Engineer: The target is elongation factor Tu: MKRYDVLALIELSVEVPMPKVKGVVSGYSPHHKFHQVECLVSGVHTYPDDKVLYPGMTVMAKIKFASWEFFGSEIRIGDVFEVRELDRVVGKGVVKEIF

The starting nanobody is: QVQLVESGGGLVQPGGSLRLSCAASGFTGSFDTSTWVRQAPGKGPEWIATIFGGGSTSYADSTKGRFTISRDNAKNTLYLQMTSLKPEDTALYYCARAVISRGGDSVDKYRGPGTQVTVSS

This is the structural model for those sequences.
Amino acid sequence: MKRYDVLALIELSVEVPMPKVKGVVSGYSPHHKFHQVECLVSGVHTYPDDKVLYPGMTVMAKIKFASWEFFGSEIRIGDVFEVRELDRVVGKGVVKEIF
Amino acid sequence: QVQLVESGGGLVQPGGSLRLSCAASGFTGSFDTSTWVRQAPGKGPEWIATIFGGGSTSYADSTKGRFTISRDNAKNTLYLQMTSLKPEDTALYYCARAVISRGGDSVDKYRGPGTQVTVSS
Repeated sequence: MKRYDVLALIELSVEVPMPKVKGVVSGYSPHHKFHQVECLVSGVHTYPDDKVLYPGMTVMAKIKFASWEFFGSEIRIGDVFEVRELDRVVGKGVVKEIF
Repeated sequence: QVQLVESGGGLVQPGGSLRLSCAASGFTGSFDTSTWVRQAPGKGPEWIATIFGGGSTSYADSTKGRFTISRDNAKNTLYLQMTSLKPEDTALYYCARAVISRGGDSVDKYRGPGTQVTVSS
């Protein structure tokens, strides 16, 4: 049984609202916008070694998406996506690996 | 219509170097996130390197220390400098570039047809 759907490179925006100035840790569950997926999809980030992702940093994250079975077949390595809180873009990602 | 075209591939001996380019035409904006991916015959695609809009870079372990991603925003061109090439680097190399939108509208993602790199004696 798959524990994660993708490995992605994530960059948190330098211009994020409070409280994101304090960074995010594993368990962070934002929305994601893929070009080919009509709706926003939620997913849980897991970062290595208790890493905190601060504004402007990048991290390699394993992500488990809530609705992967409905859209995962459309996703390709190299695809970019936005990380969002509601409609606010708070970061960017690139799919590195699909499990 | 926006097109990406890779160039700079070819036949090179092991230990050699190549610089790949990914040029854009028909595009009037700025790319935000840019990525190199390769695909060897009979294998799935492999992520190689990404450069984000702010300039941060990340590399696959298989190419770490040998490949460098860079860009020239004035020319809307993405580069991959490859050194210490090995036969296992033989693959079709292509770029994937995107503009990430704000709000609900998706931006187009663009992918070129690729340039062949063959590392052989």

Analyst: Every structure and effect here is computed, by comparing predicted interfaces, rather than measured.

Engineer: Numbering the nanobody sequentially, what about leucine in place of Phe52 and alanine in place of Ser106?

Analyst: Phe52, in CDR2, rests against target Leu9, Glu11, Thr58, Lys92 and Val94; Ser106, in CDR3, has no steady partner. The pair is predicted to destabilize the complex greatly. No reliable pose emerges, perhaps because leucine cannot cover the ring's footprint.

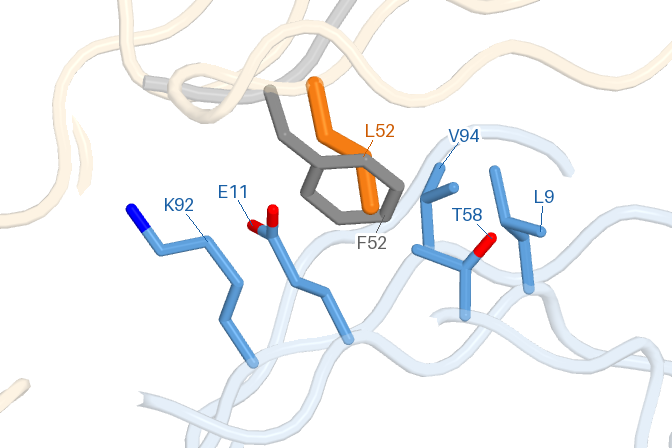
Leucine in place of Phe52, old side chain gray and new orange, with target Leu9, Glu11, Thr58, Lys92 and Val94 in blue. Here and below, any dashes link polar atoms that lie close in one sampled model; the text counts only contacts that most of the models share.

Engineer: And lysine in place of Ser58, valine in place of Ala96 and asparagine in place of Ser106?

Analyst: Ser58 touches target Leu9, Ala96 grazes target Gly78, and Ser106 is free. This variant is predicted to stabilize the complex and becomes the working design. Lys58 also reaches target Thr58, Val96 settles against Gly78, Asn106 brushes target Glu82, and binder Val37 meets target Ile77. Fuller packing probably helps.

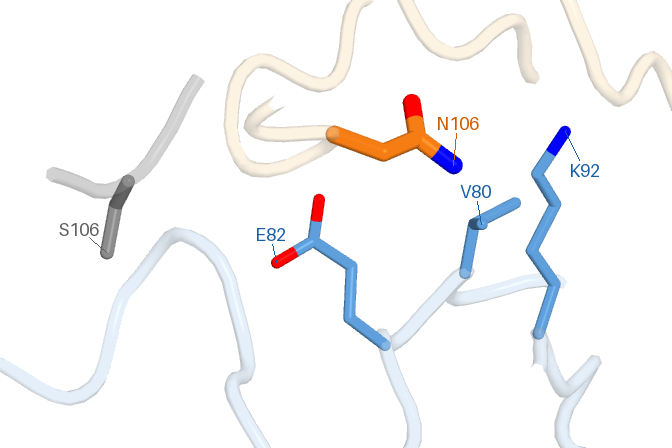
Asparagine in place of Ser106, overlaid on the new pose near target Val80, Glu82 and Lys92.

Engineer: Proline in place of Asp32, with valine in place of Ala98?

Analyst: Asp32, in CDR1, forms a salt bridge with target Lys92, and Ala98 sits against target Val80. Together these mutations are predicted to destabilize the complex severely, leaving its arrangement uncertain. Lost charge, a constrained backbone or crowding could each contribute.

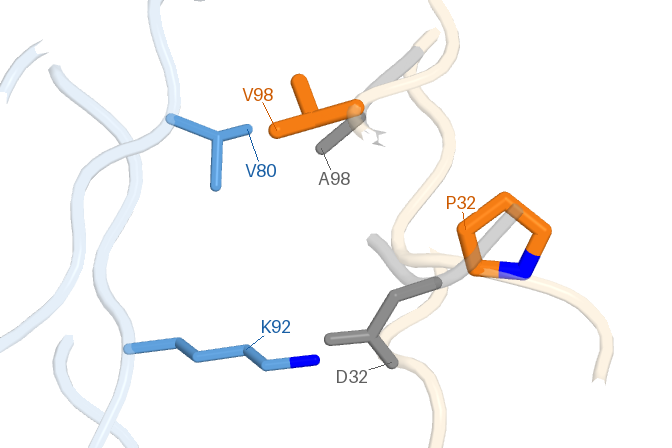
Valine in place of Ala98 and proline in place of Asp32, with target Val80 and Lys92.

Engineer: How about tyrosine in place of Phe52 and serine in place of Lys58?

Analyst: Both existing residues contact target Leu9 and Thr58, with Phe52 also reaching Glu11 and Val94. A large destabilization is predicted, with no dependable pose. Tyrosine keeps the ring, but its hydroxyl may not fit.

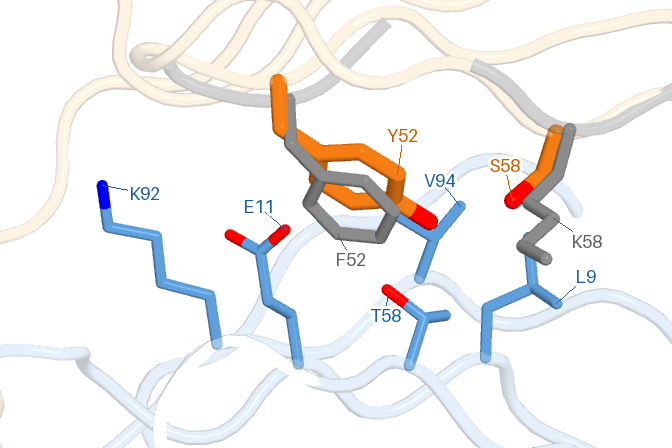
Tyrosine in place of Phe52 and serine in place of Lys58, overlaid on the earlier pose near target Leu9 and Thr58.

Engineer: Tryptophan in place of both Thr33 and Thr50, plus asparagine in place of Phe52?

Analyst: Thr33 lies against target Val80, while Thr50 and Phe52 share target Leu9. The variant is predicted to destabilize the complex sharply and cannot be placed reliably. Plausibly, the tryptophans overcrowd small spaces while asparagine removes hydrophobic surface.

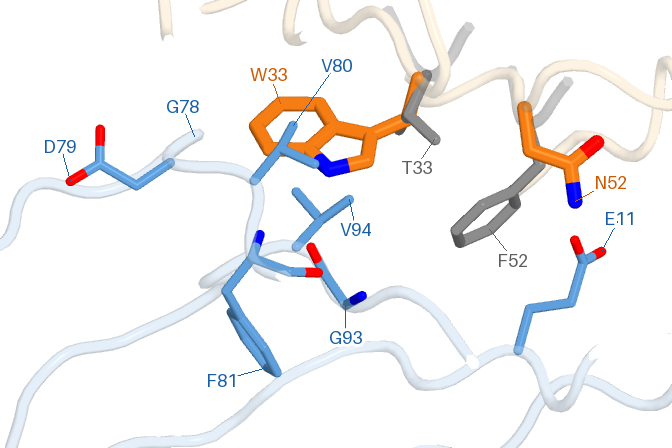
Asparagine in place of Phe52 and tryptophan in place of Thr33, overlaid near target Glu11, Val80 and Val94.

Engineer: What of tyrosine in place of Asp32 and histidine in place of Val96?

Analyst: Asp32 pairs with target Lys92, and Val96 contacts target Gly78. These mutations are predicted to destabilize the complex heavily. The pose is unresolved, but tyrosine cannot form that salt bridge, and histidine may be too bulky.

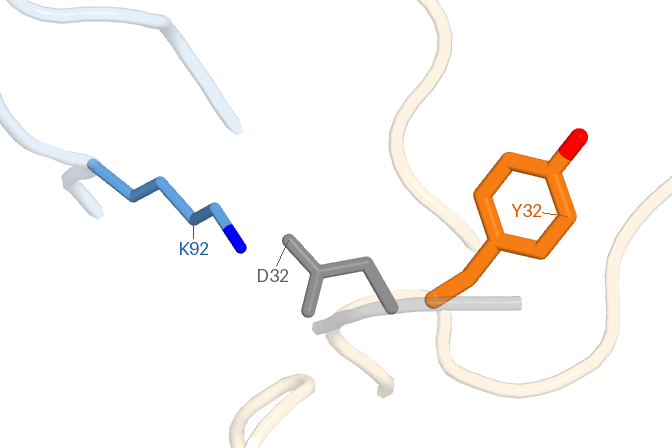
Tyrosine in place of Asp32, overlaid beside target Lys92.

Engineer: Serine in place of both Ile100 and Arg102?

Analyst: Neither CDR3 residue holds a steady target contact in the working design. The change is predicted to stabilize the complex and is carried forward. Ser100 hydrogen-bonds to target Lys92, Ser102 stays free, and binder Asp32 keeps its salt bridge but loses its packing against Lys92. A small polar neighbor may suit that lysine, though either mutation could be responsible.

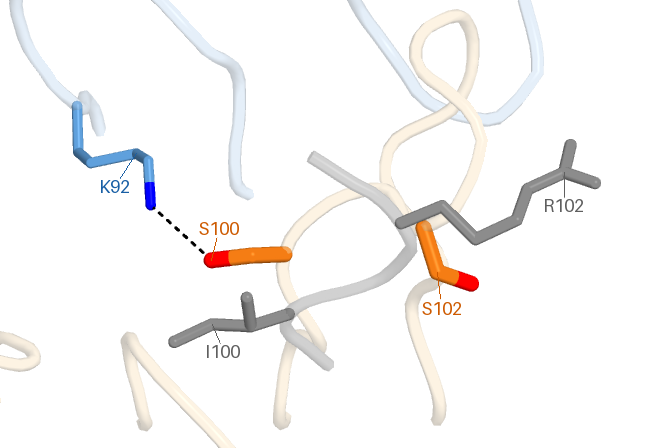
Serine in place of Ile100 and Arg102, with target Lys92.

Engineer: Isoleucine in place of Phe52 and valine in place of Ser101?

Analyst: Phe52 covers the target strands around Leu9 and Val94; Ser101 has no regular partner. The prediction is a greatly destabilized complex without a trustworthy pose. A branched side chain may substitute poorly for a flat ring, even though both are hydrophobic.

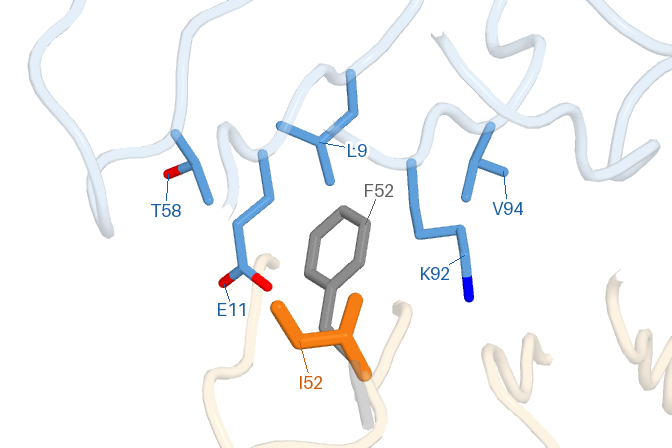
Isoleucine in place of Phe52, overlaid near target Leu9, Glu11 and Val94.

Engineer: What happens with isoleucine in place of both Val96 and Asp108?

Analyst: Val96 rests on target Gly78, and Asp108 skims target His35. This is predicted to destabilize the complex strongly. Yet Ile96 still meets Gly78, and binder Ile108 and Val107 both press against His35, so the contacts don't explain the loss.

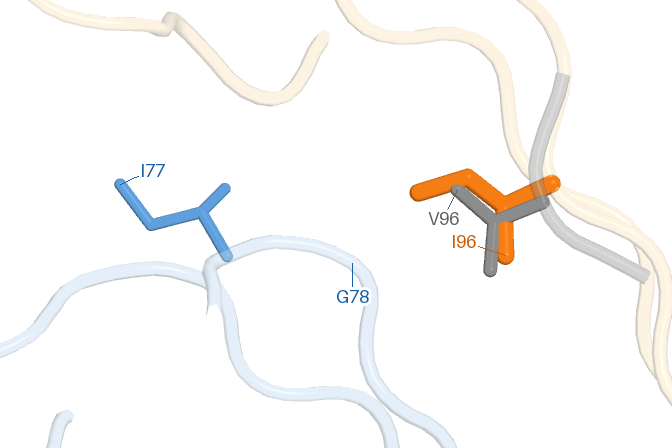
Isoleucine in place of Val96, beside target Ile77 and Gly78.

Engineer: Serine in place of Phe52, with aspartate in place of Lys109?

Analyst: Phe52 occupies its usual patch; Lys109 touches target His35 and forms a salt bridge with target Asp79. Severe destabilization is predicted, and no clear pose remains. Losing the ring and setting two negative charges together are both plausible causes.

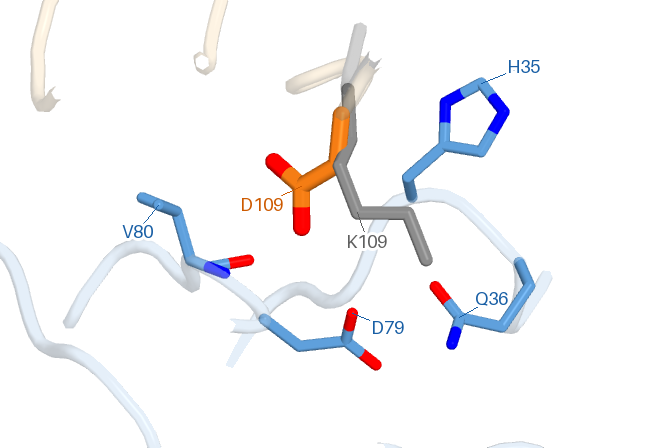
Aspartate in place of Lys109, overlaid near target His35, Gln36, Asp79 and Val80.

Engineer: And glutamate in place of Gly104 with aspartate in place of Val107?

Analyst: Their backbones hydrogen-bond to target Arg84 and His35, respectively, and Val107 leans on target Glu82. The variant is predicted to destabilize the complex. Glu104 loses its hydrogen bond, while Asp107 keeps its own but leaves Glu82. The loop may need glycine's flexibility, or Glu82 may repel the added acids.

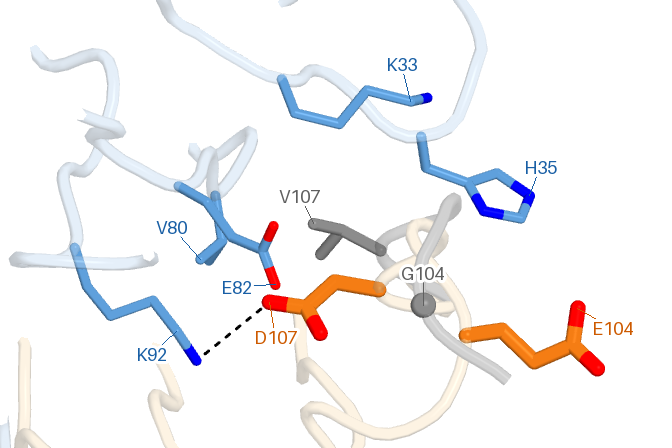
Aspartate in place of Val107 and glutamate in place of Gly104, near target Lys33, His35 and Glu82.

Engineer: Glycine in place of Asp32, leucine in place of Phe52 and aspartate in place of Ser101?

Analyst: Asp32 and Phe52 both engage target Lys92, while Ser101 has no steady contact. The trio is predicted to destabilize the complex greatly. Its placement is uncertain, possibly because the salt bridge and ring disappear together.

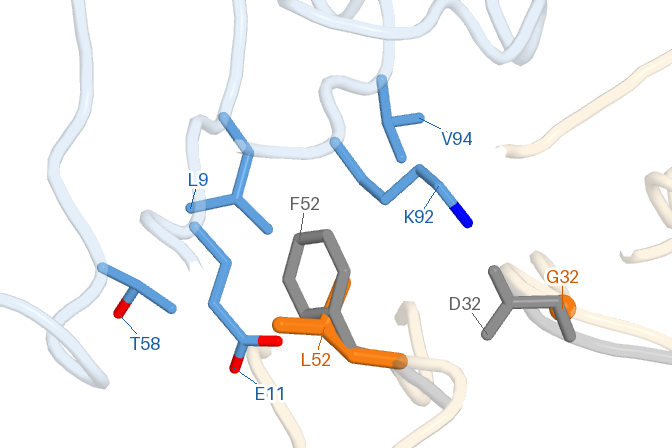
Leucine in place of Phe52 and glycine in place of Asp32, overlaid near target Leu9, Lys92 and Val94.

Engineer: What about alanine in place of Val96 and asparagine in place of Ser101?

Analyst: Val96 contacts target Gly78; Ser101 is unengaged. These mutations are predicted to destabilize the complex. Ala96 only grazes Gly78, Asn101 brushes target Glu82, and binder Arg111 loses a salt bridge with target Asp79. Alanine may leave unfilled a space that valine fits.

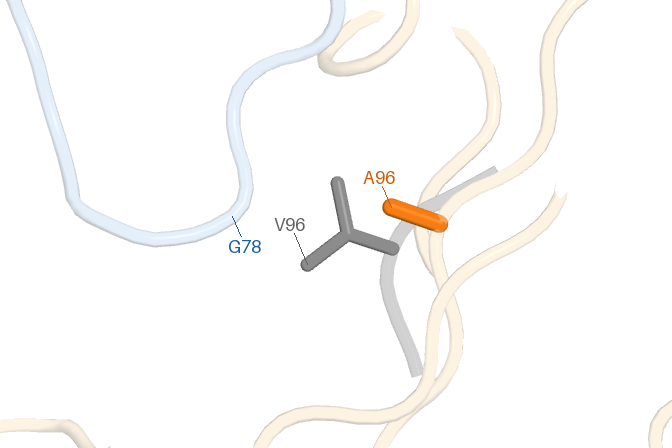
Alanine in place of Val96, beside target Gly78.

Engineer: Glycine in place of Thr33 and tyrosine in place of Phe52?

Analyst: Thr33 meets target Val80, and Phe52 the surface around target Leu9. The complex is predicted to be much destabilized, with no convincing pose. The added hydroxyl is again suspect, although glycine could also loosen CDR1.

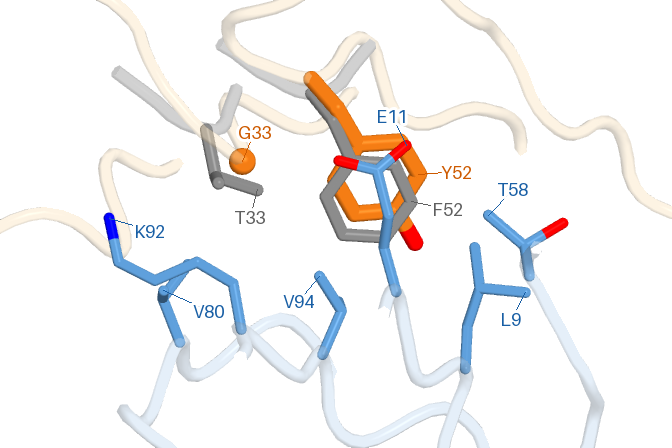
Tyrosine in place of Phe52 and glycine in place of Thr33, overlaid near target Leu9, Val80 and Val94.

Engineer: Leucine in place of Phe52, with alanine in place of Val107?

Analyst: Phe52 lies across target Leu9 and its neighbors; Val107 contacts target His35 and Glu82. Shrinking both is predicted to destabilize the complex severely. No pose is dependable, which may reflect reduced packing.

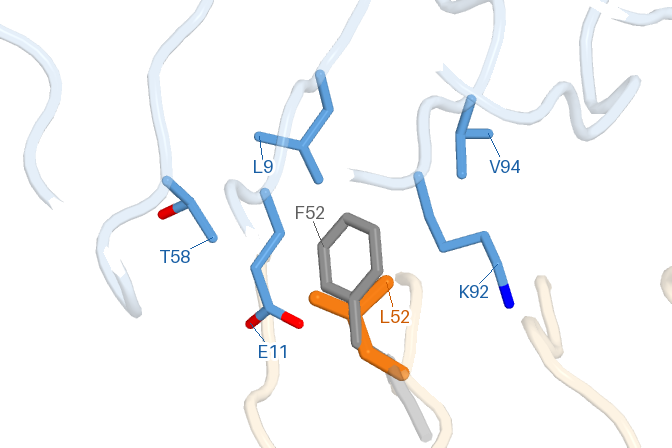
Leucine in place of Phe52, overlaid near target Leu9, Thr58 and Val94.

Engineer: And glutamine in place of Asp105 with alanine in place of Val107?

Analyst: Asp105 skims target Lys33 and Arg84, and Val107 meets target His35 and Glu82. Predicted stability is essentially unchanged, so the working design stays. Gln105 brushes Glu82 and Arg84, Ala107 keeps only the backbone hydrogen bond, and binder Asp108 settles against His35. Alanine seems tolerable here, which points toward Leu52 as the previous variant's problem.

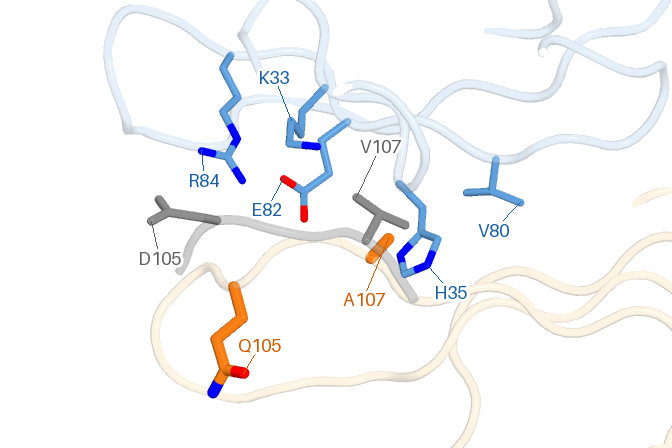
Alanine in place of Val107 and glutamine in place of Asp105, near target His35, Glu82 and Arg84.

Engineer: Serine in place of Lys58 and phenylalanine in place of Val107?

Analyst: Lys58 touches target Leu9 and hydrogen-bonds to target Thr58; Val107 contacts target His35 and Glu82. The pair is predicted to stabilize the complex greatly and joins the working design. Ser58 retains only Leu9, but Phe107 keeps the backbone hydrogen bond and nestles among target Lys33, Phe34, His35, Phe81 and Glu82.

Binder Ser101 and Gly104 gain hydrogen bonds to target Glu82 and Asp87, respectively, and binder Asn106 meets Lys33. Target Asp79 loses its packing with binder Lys109 and its salt bridge with binder Arg111. The ring probably fills a hollow and anchors CDR3, though its effect isn't isolated.

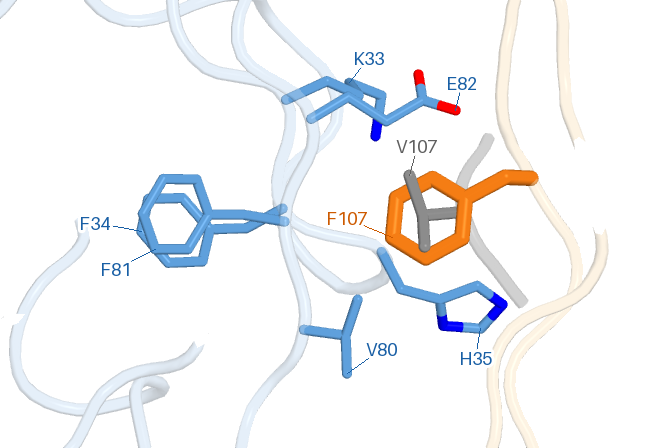
Phenylalanine in place of Val107, among target Lys33, Phe34, His35, Phe81 and Glu82.

Engineer: Which design comes out best overall?

Analyst: That working design is predicted to form a far more stable complex than the start, with a confidently modelled interface. It carries Val96, Ser100, Ser102, Asn106 and Phe107: QVQLVESGGGLVQPGGSLRLSCAASGFTGSFDTSTWVRQAPGKGPEWIATIFGGGSTSYADSTKGRFTISRDNAKNTLYLQMTSLKPEDTALYYCVRAVSSSGGDNFDKYRGPGTQVTVSS

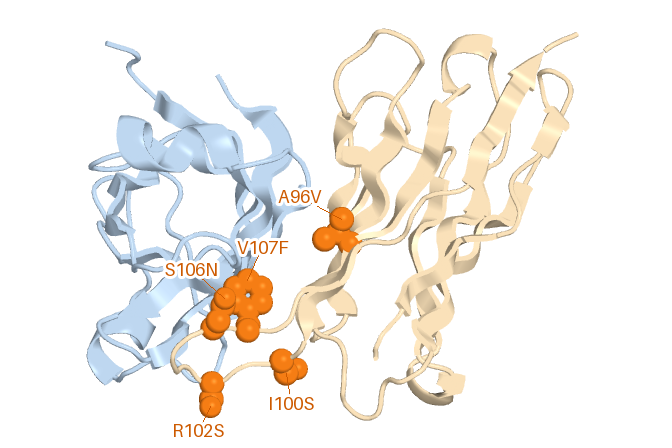
The whole complex, target pale blue and binder pale orange, with side chains that differ from the start as orange spheres.

Engineer: What does this target want from a binder?

Analyst: The predictions favor two aromatic anchors: Phe52 across the target strands bearing Leu9 and Val94, and Phe107 beside target Phe34, His35 and Phe81. They favor complementary charges, with binder Asp32 facing target Lys92 and binder Lys109 facing target Asp79. Compact binder residues complete the packing: Thr33 and Ala98 on target Val80, Thr50 on target Leu9, and Val96 on target Gly78. The binder's framework adds Pro45 against target Ile77 and Trp47 against target Lys96, while its Ser56, Ser101, Gly104 and Asn106 supply hydrogen bonds.

They disfavor replacing Phe52, even with tyrosine or another hydrophobic residue, removing those salt bridges, enlarging the compact residues, or adding acids at binder positions 104 and 107. Since every variant combines mutations, each single-position preference remains an inference.